The target is a peptidase inhibitor family I36 protein from Streptomyces.

Target sequence: MAVTATPANAAYNCGSNQVCLYKNSDFTGSVFILPQITNSYGVKIFCAPDLAQNKYTDGTSVNNSVSSVVNNSNSVIFLADYRGPGGKHTGISGGSRLWNLDSVQTFDSSGKQTYESFNDRASYAC

Starting minibinder sequence: NSGFDAEELAKKVDSMSKKEAEEVLKEALERLKDKNLSNREKANLADLAPRSLKKLGRTEELKKVLKKYYAEAAGSKDLLYKIDVTRMISYDD

Predicted structure:
Amino acid sequence: MAVTATPANAAYNCGSNQVCLYKNSDFTGSVFILPQITNSYGVKIFCAPDLAQNKYTDGTSVNNSVSSVVNNSNSVIFLADYRGPGGKHTGISGGSRLWNLDSVQTFDSSGKQTYESFNDRASYAC
Amino acid sequence: NSGFDAEELAKKVDSMSKKEAEEVLKEALERLKDKNLSNREKANLADLAPRSLKKLGRTEELKKVLKKYYAEAAGSKDLLYKIDVTRMISYDD
């Protein structure tokens, strides 16, 4: 009998209309599924306004640890340096995925663009 | 980035009188009718108008406007515009 190893850490397969934030690159490691919340204007959005309050499935904090993203929603989401949000930010289009965040289109509050790493950096995702 | 005064006015809305905020809102909504706005100009105006509505306490109109801009952003190919509208609707005061 040929011994086949089951993949030891098969990553969560991001579902339809979900936004999945992964601890490791290549859509691997532990996952946090971005919830839909009703914001202060009464509109439902995908949003975690303080990633320090959120944990991956392995129980560790999402804050400053996101390494890859799958956006299976129809909405853009963005990652930002600080809650509020604050600092610089980067966006992930609906239907897109970023297998790593090592060099991503990054914007300051005035829209000035650079290419920076956002790996293990975000404290805010909405 | 040389957006119109809408970006600067958005920073000052909280310190405006309600009369000033109403004038700013009217101007922003009028300018948004211009088909020739750049995506940056559009995003700046679409940030200013909801902030003005919030200052004025016009909650139901605010929800309508934000839902409209959010839906319109979903159809845009301009990533920055989509991000800016999403940031605006994601702010919690």

All structures and binding effects described here come from computation, not from experiment.

## Round 1

What does Glu7Arg + Arg40Glu + Lys63Ile + Lys67Asp, spread over binder helices 1, 3 and 4, do to the starting design?

Result: Predicted binding is greatly reduced. Originally, binder Lys63 and Lys67 rest against target Tyr41 and Val43, respectively; the variant has no reliable placement. Three replacements reverse a charge, which may matter, but their effects cannot be separated. The starting design remains the current lead.

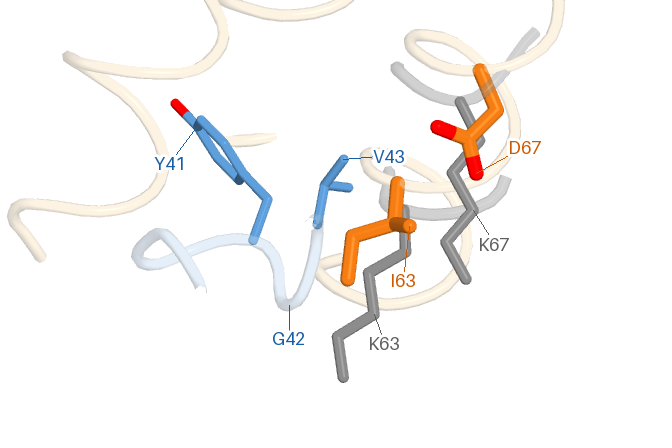
Lys67Asp and Lys63Ile overlaid on the earlier pose near target Tyr41, Gly42 and Val43, with old side chains gray, new ones orange and target residues blue. Dashes in these pictures mark polar contacts in a single prediction; the text goes by what most predictions agree on, which may be fewer bonds.

## Round 2

How does Lys63Asn, in helix 4, fare alone?

Result: It sharply reduces predicted binding. Lysine lies against target Tyr41, whereas the asparagine variant cannot be placed with confidence. Asparagine may be too short to cover the aromatic ring as lysine's methylene groups can.

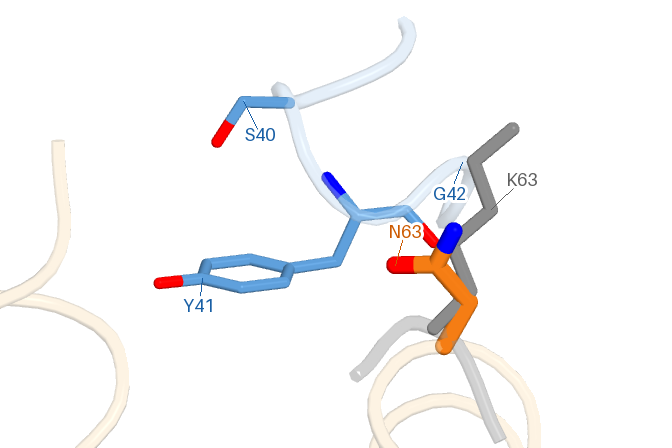
Lys63Asn beside target Ser40, Tyr41 and Gly42.

## Round 3

What follows from Leu80Ser in helix 5?

Result: Predicted binding is essentially unchanged, and the current lead keeps Leu80. Leucine touches target Phe107 and Gly111, while the smaller serine retains only Phe107, suggesting that leucine's extra reach adds little.

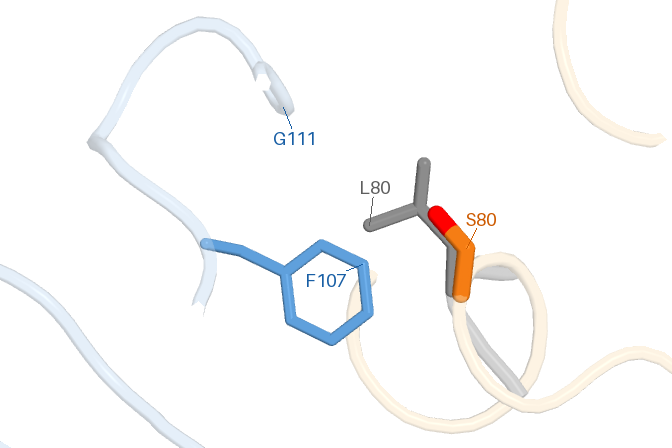
Leu80Ser with target Phe107 and Gly111.

## Round 4

What happens when Lys67Tyr puts an aromatic ring on helix 4?

Result: Predicted binding is much reduced. The flexible lysine leans on target Val43, and a rigid ring may fit that space poorly, though the variant gives no dependable complex to inspect.

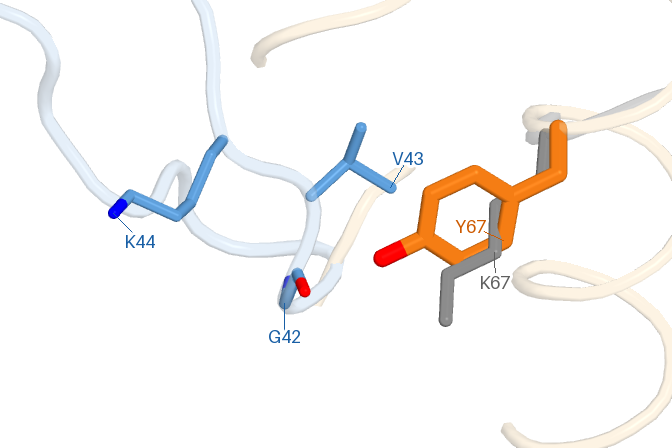
Lys67Tyr overlaid on the earlier pose near target Gly42, Val43 and Lys44.

## Round 5

Ser90Thr adds a methyl group at the end of helix 5. What is the effect?

Result: Predicted binding is reduced. Binder Ser90 makes a backbone hydrogen bond to target Tyr124 and sits against Cys126. With threonine the placement becomes uncertain, perhaps because a branch so near the backbone crowds this close approach.

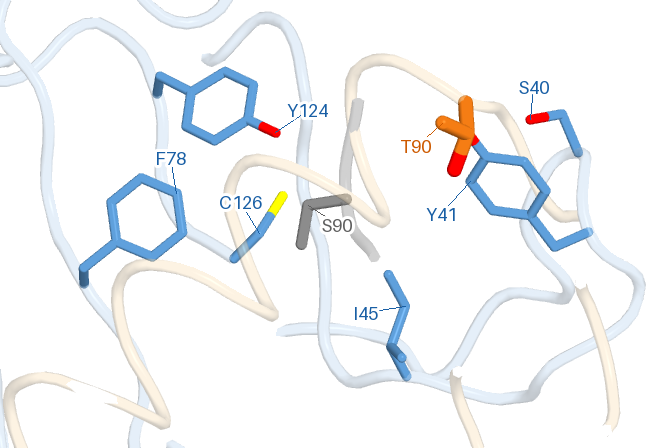
Ser90Thr overlaid on the earlier pose, with target residues including Phe78, Tyr124 and Cys126.

## Round 6

How does Lys82Met, in helix 5, compare with the current lead?

Result: There is a large reduction in predicted binding, and no trustworthy pose. Binder Lys82 contacts target Val76, which methionine could plausibly do too. The lost charge may matter, but that contact does not explain the result.

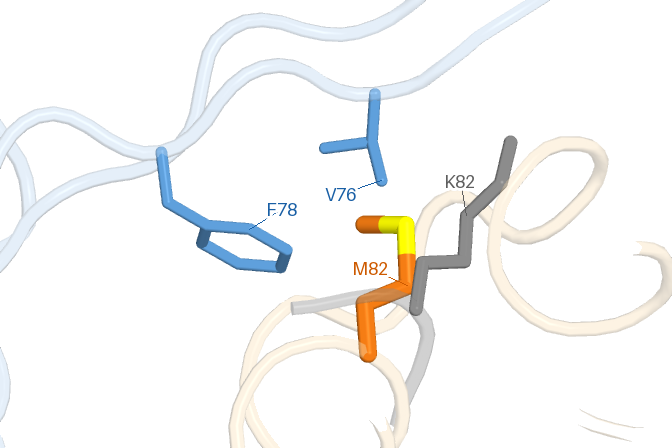
Lys82Met near target Val76 and Phe78.

## Round 7

What comes of Lys82Tyr + Ile83Val + Ile89Val + Tyr91Glu, in helix 5 and the following loop?

Result: Predicted binding is strongly reduced. In the current lead, binder Ile83 nestles among target Phe78, His89, Gly91 and Phe107, while binder Lys82, Ile89 and Tyr91 meet target Val76, Val43 and Pro85, respectively. Shorter valines might leave gaps, but the variant's arrangement is unresolved and no single replacement can be blamed.

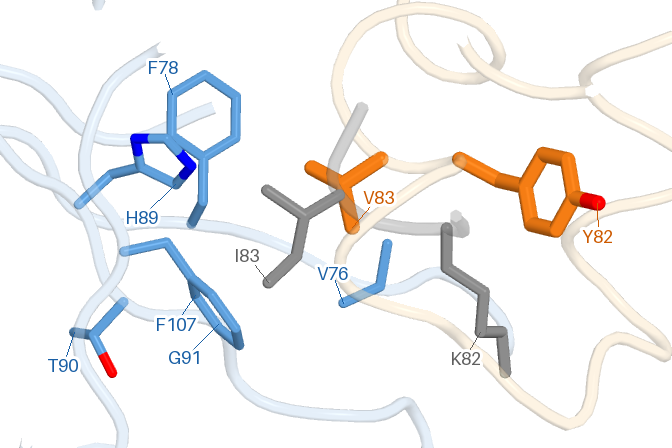
Ile83Val and Lys82Tyr overlaid on the earlier pose near target Val76, Phe78, His89 and Phe107.

## Round 8

How does the binder respond to Lys63Tyr + Leu80Met + Lys82Leu + Thr86Met, across helices 4 and 5?

Result: Its predicted binding is greatly reduced, with no convincing placement. All the original residues touch the target, including binder Thr86 against target Phe78. Losing Lys63 and Lys82 may contribute, given rounds 2 and 6.

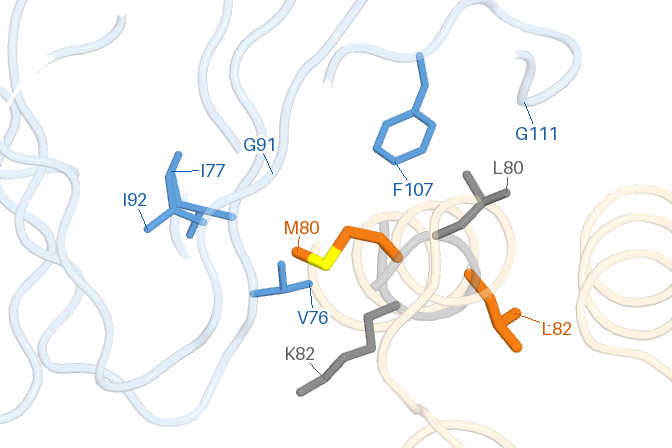
Leu80Met and Lys82Leu overlaid on the earlier pose near target Val76, Gly91, Phe107 and Gly111.

## Round 9

What does Leu80Trp do in helix 5?

Result: Predicted binding is greatly improved, and this variant becomes the current lead. Tryptophan keeps leucine's contacts with target Phe107 and Gly111 and extends to loop residues Ser109 and Ser110. Binder Leu79 also gains target Phe107, and binder Ile83 gains target Thr90. The broad indole ring probably helps by covering surface that leucine and serine cannot reach.

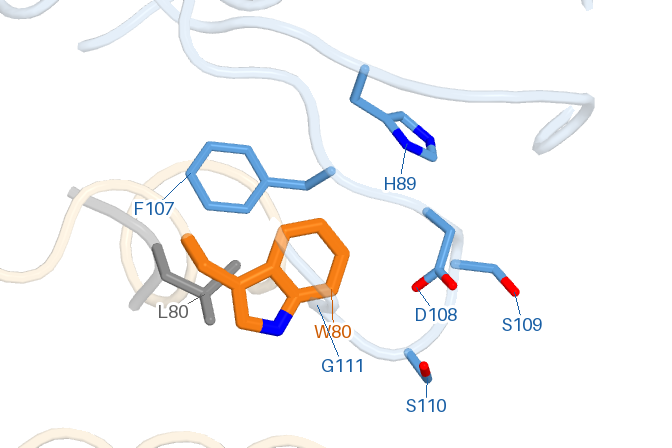
Leu80Trp with target His89 and the stretch from Phe107 to Gly111.

## Round 10

With Trp80 in place, what is the effect of the neighboring Leu79Ala?

Result: This replacement severely reduces predicted binding. Binder Leu79 lies against target Gly91, Gln105 and Phe107. Alanine's lone methyl group probably cannot span that patch, and the variant has no well-defined pose.

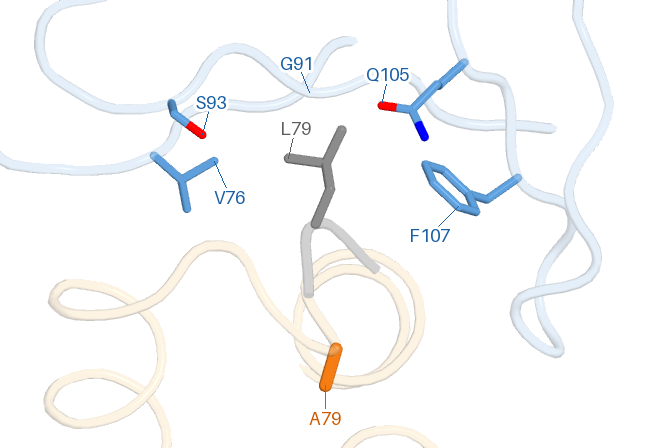
Leu79Ala overlaid on the earlier pose near target Gly91, Gln105 and Phe107.

## Round 11

Leu66Ser puts a small polar residue in helix 4. How does it fare?

Result: Predicted binding is improved, so Ser66 joins Trp80 in the current lead. Like leucine, serine touches target Tyr41. Binder Pro50 now meets that ring too, binder Lys63 moves from it to target Gly42, and binder Lys82 gains a hydrogen bond to target Ser93. A smaller side chain may let the binder settle differently around Tyr41.

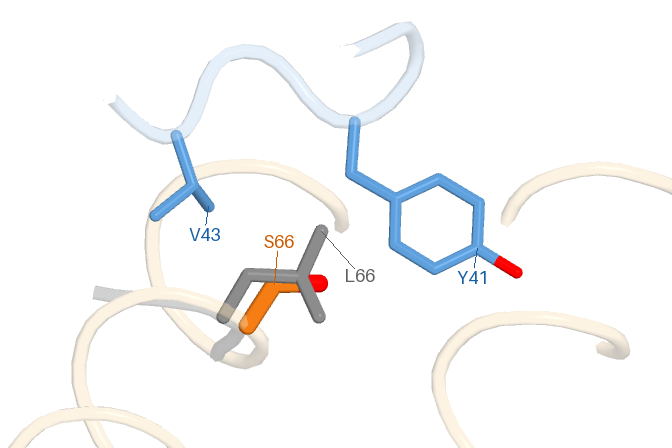
Leu66Ser near target Tyr41 and Val43, with the old binder overlaid on the new pose.

## Round 12

What happens with Pro50Ser + Lys63Gln + Ala74Gln + Trp80Leu, across helices 3 to 5?

Result: The combination improves predicted binding, and all four replacements enter the current lead. Binder Gln63 keeps target Gly42, regains Tyr41 and hydrogen-bonds to the backbone of Ser40. Binder Gln74 bonds to target Ser75, where alanine only grazed target Asn74. Binder Ser50 scarcely reaches target Tyr41, and binder Leu80 retains only target Phe107.

The target loop that tryptophan covered finds other partners: binder Glu7 hydrogen-bonds to its Ser110, and binder Arg40 to the backbone of its Ser109. The added polar contacts may outweigh the lost packing, including some at binder Lys67 and Leu79, but no replacement can be credited alone.

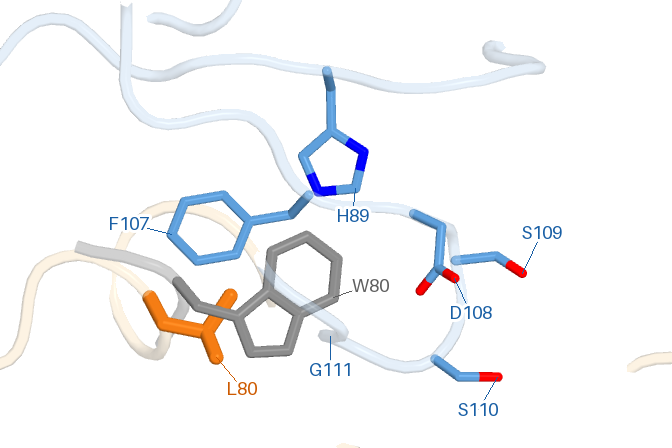
Trp80Leu with target His89 and the stretch from Phe107 to Gly111.

## Round 13

How does Tyr70Glu + Leu80Ile + Arg87Met + Met88Ser, in helices 4 and 5, compare?

Result: Predicted binding is heavily reduced, and the complex becomes uncertain. In the current lead, binder Tyr70 covers target Val43 and Ile45 and hydrogen-bonds to Ser75, while binder Arg87 lies along target Phe78 and His89. A charged glutamate seems ill suited to Tyr70's hydrophobic patch, although the other replacements may contribute.

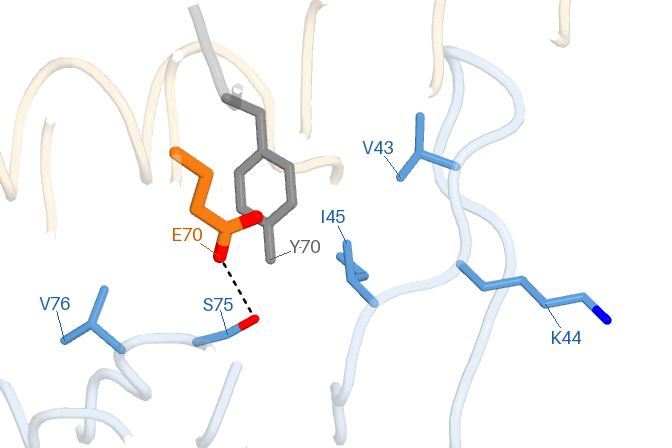
Tyr70Glu among target Val43, Lys44, Ile45, Ser75 and Val76.

## Round 14

What is the outcome of Lys67His in helix 4?

Result: Predicted binding is reduced. Where lysine touches target Gly42, histidine hydrogen-bonds to that residue's backbone and contacts Val43. Elsewhere, however, binder Glu7 and Arg40 lose their bonds to target Ser110 and Ser109, respectively. The local gain appears to cost more across the interface than it supplies.

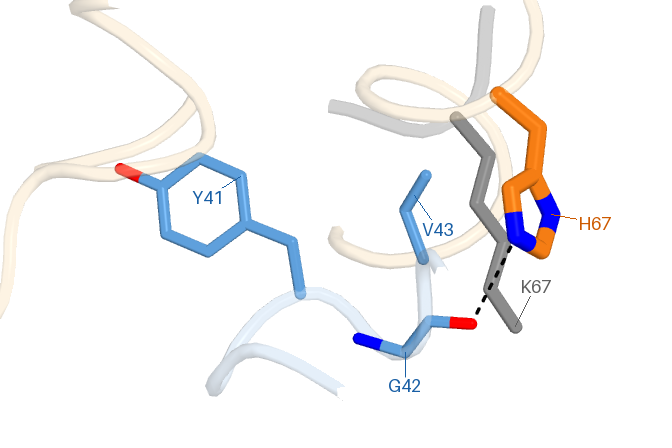
Lys67His beside target Tyr41, Gly42 and Val43.

## Round 15

What follows from Glu7Ala + Lys54Arg + Lys67Gln + Leu79Pro, in helices 1, 3, 4 and 5?

Result: Predicted binding is greatly reduced, and the binder shifts. Its Arg54 hydrogen-bonds to target Ser40 and rests on Tyr41, while its Gln67 and Pro79 meet target Val43 and Phe107, respectively. But binder positions 7 and 40 lose target Ser110, and binder Gln63 loses its bond to target Ser40. Proline might also disturb helix 5, though its effect is not isolated.

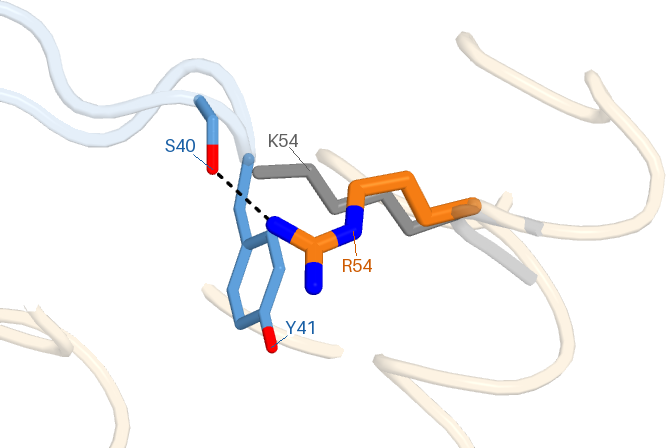
Lys54Arg near target Ser40 and Tyr41, with the old binder overlaid on the new pose.

## Round 16

How does Arg40Lys + Ala43Tyr + Gln63Lys + Ser90Val, across helices 3 to 5, fare?

Result: Together they reduce predicted binding. Binder Lys40 only brushes target Ser110, binder Lys63 keeps target Tyr41 without bonding to Ser40, and binder Tyr43 makes no lasting contact. Binder Val90 trades hydrogen bonds with target Tyr124 for packing against Ile45 and Phe78. The combined loss of polar contacts is a plausible cause.

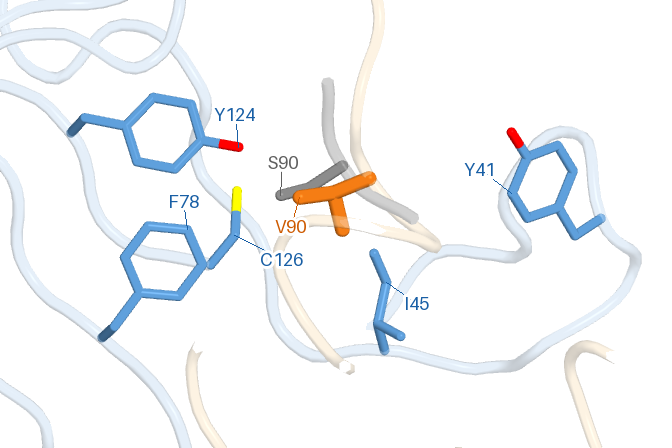
Ser90Val among target Tyr41, Ile45, Phe78, Tyr124 and Cys126.

## Round 17

What does Lys54Asn do in helix 3?

Result: Predicted binding is reduced. Lysine only skims target Tyr41, and asparagine has no steady partner, so local contacts explain little. As in round 14, binder Leu79 gains packing while binder Glu7 and Arg40 lose bonds to target Ser110 and Ser109, suggesting an indirect effect.

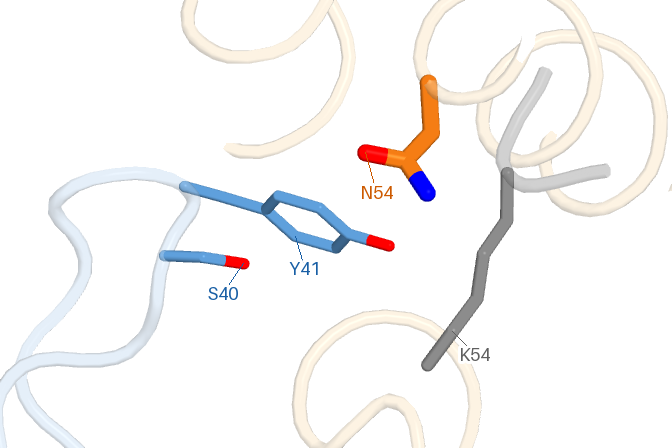
Lys54Asn near target Ser40 and Tyr41.

## What the predictions favor

The best design comes from round 12. It differs from the start by Pro50Ser + Lys63Gln + Leu66Ser + Ala74Gln, and its predicted binding is greatly improved overall.

Final sequence: NSGFDAEELAKKVDSMSKKEAEEVLKEALERLKDKNLSNREKANLADLASRSLKKLGRTEELQKVSKKYYAEAQGSKDLLYKIDVTRMISYDD

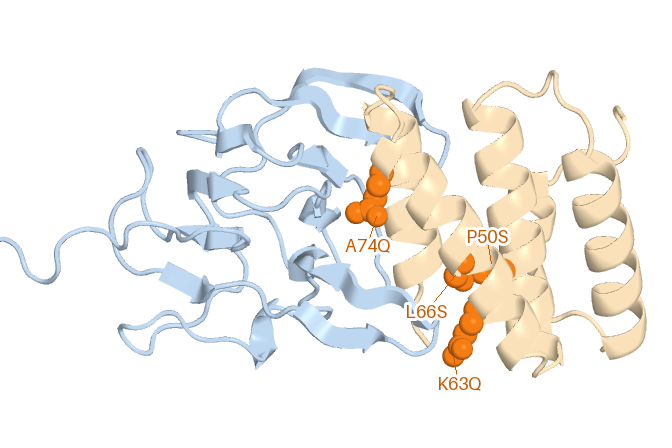
The final complex, with the target pale blue, the binder pale orange and side chains that differ from the start as orange spheres.

The predictions favor a binder whose helix 5 covers target Val76, Phe78, His89 and Phe107, using hydrophobic Ile83 alongside Lys82, Thr86 and Arg87. They also favor leucine at binder position 79 and a small, unbranched serine at 90, beside target Tyr124. Binder position 80 is more tolerant: tryptophan helps as a single replacement, yet the best design has leucine.

Along target Ser40 to Ile45, they favor binder Leu62, Ile89 and aromatic Tyr70 for packing, a small Ser66, and long polar side chains such as Gln63 and Lys67. Hydrogen bonds complete the modelled interface, from binder Tyr70 and Gln74 to target Ser75, and from binder Glu7 and Arg40 to the target's Ser109–Ser110 loop.

In the binder, the predictions argue against rings at 67, asparagine at 54 or 63, alanine at 79, methionine at 82 and branching at 90. They also disfavor gaining local contacts at the expense of the hydrogen bonds to that target loop.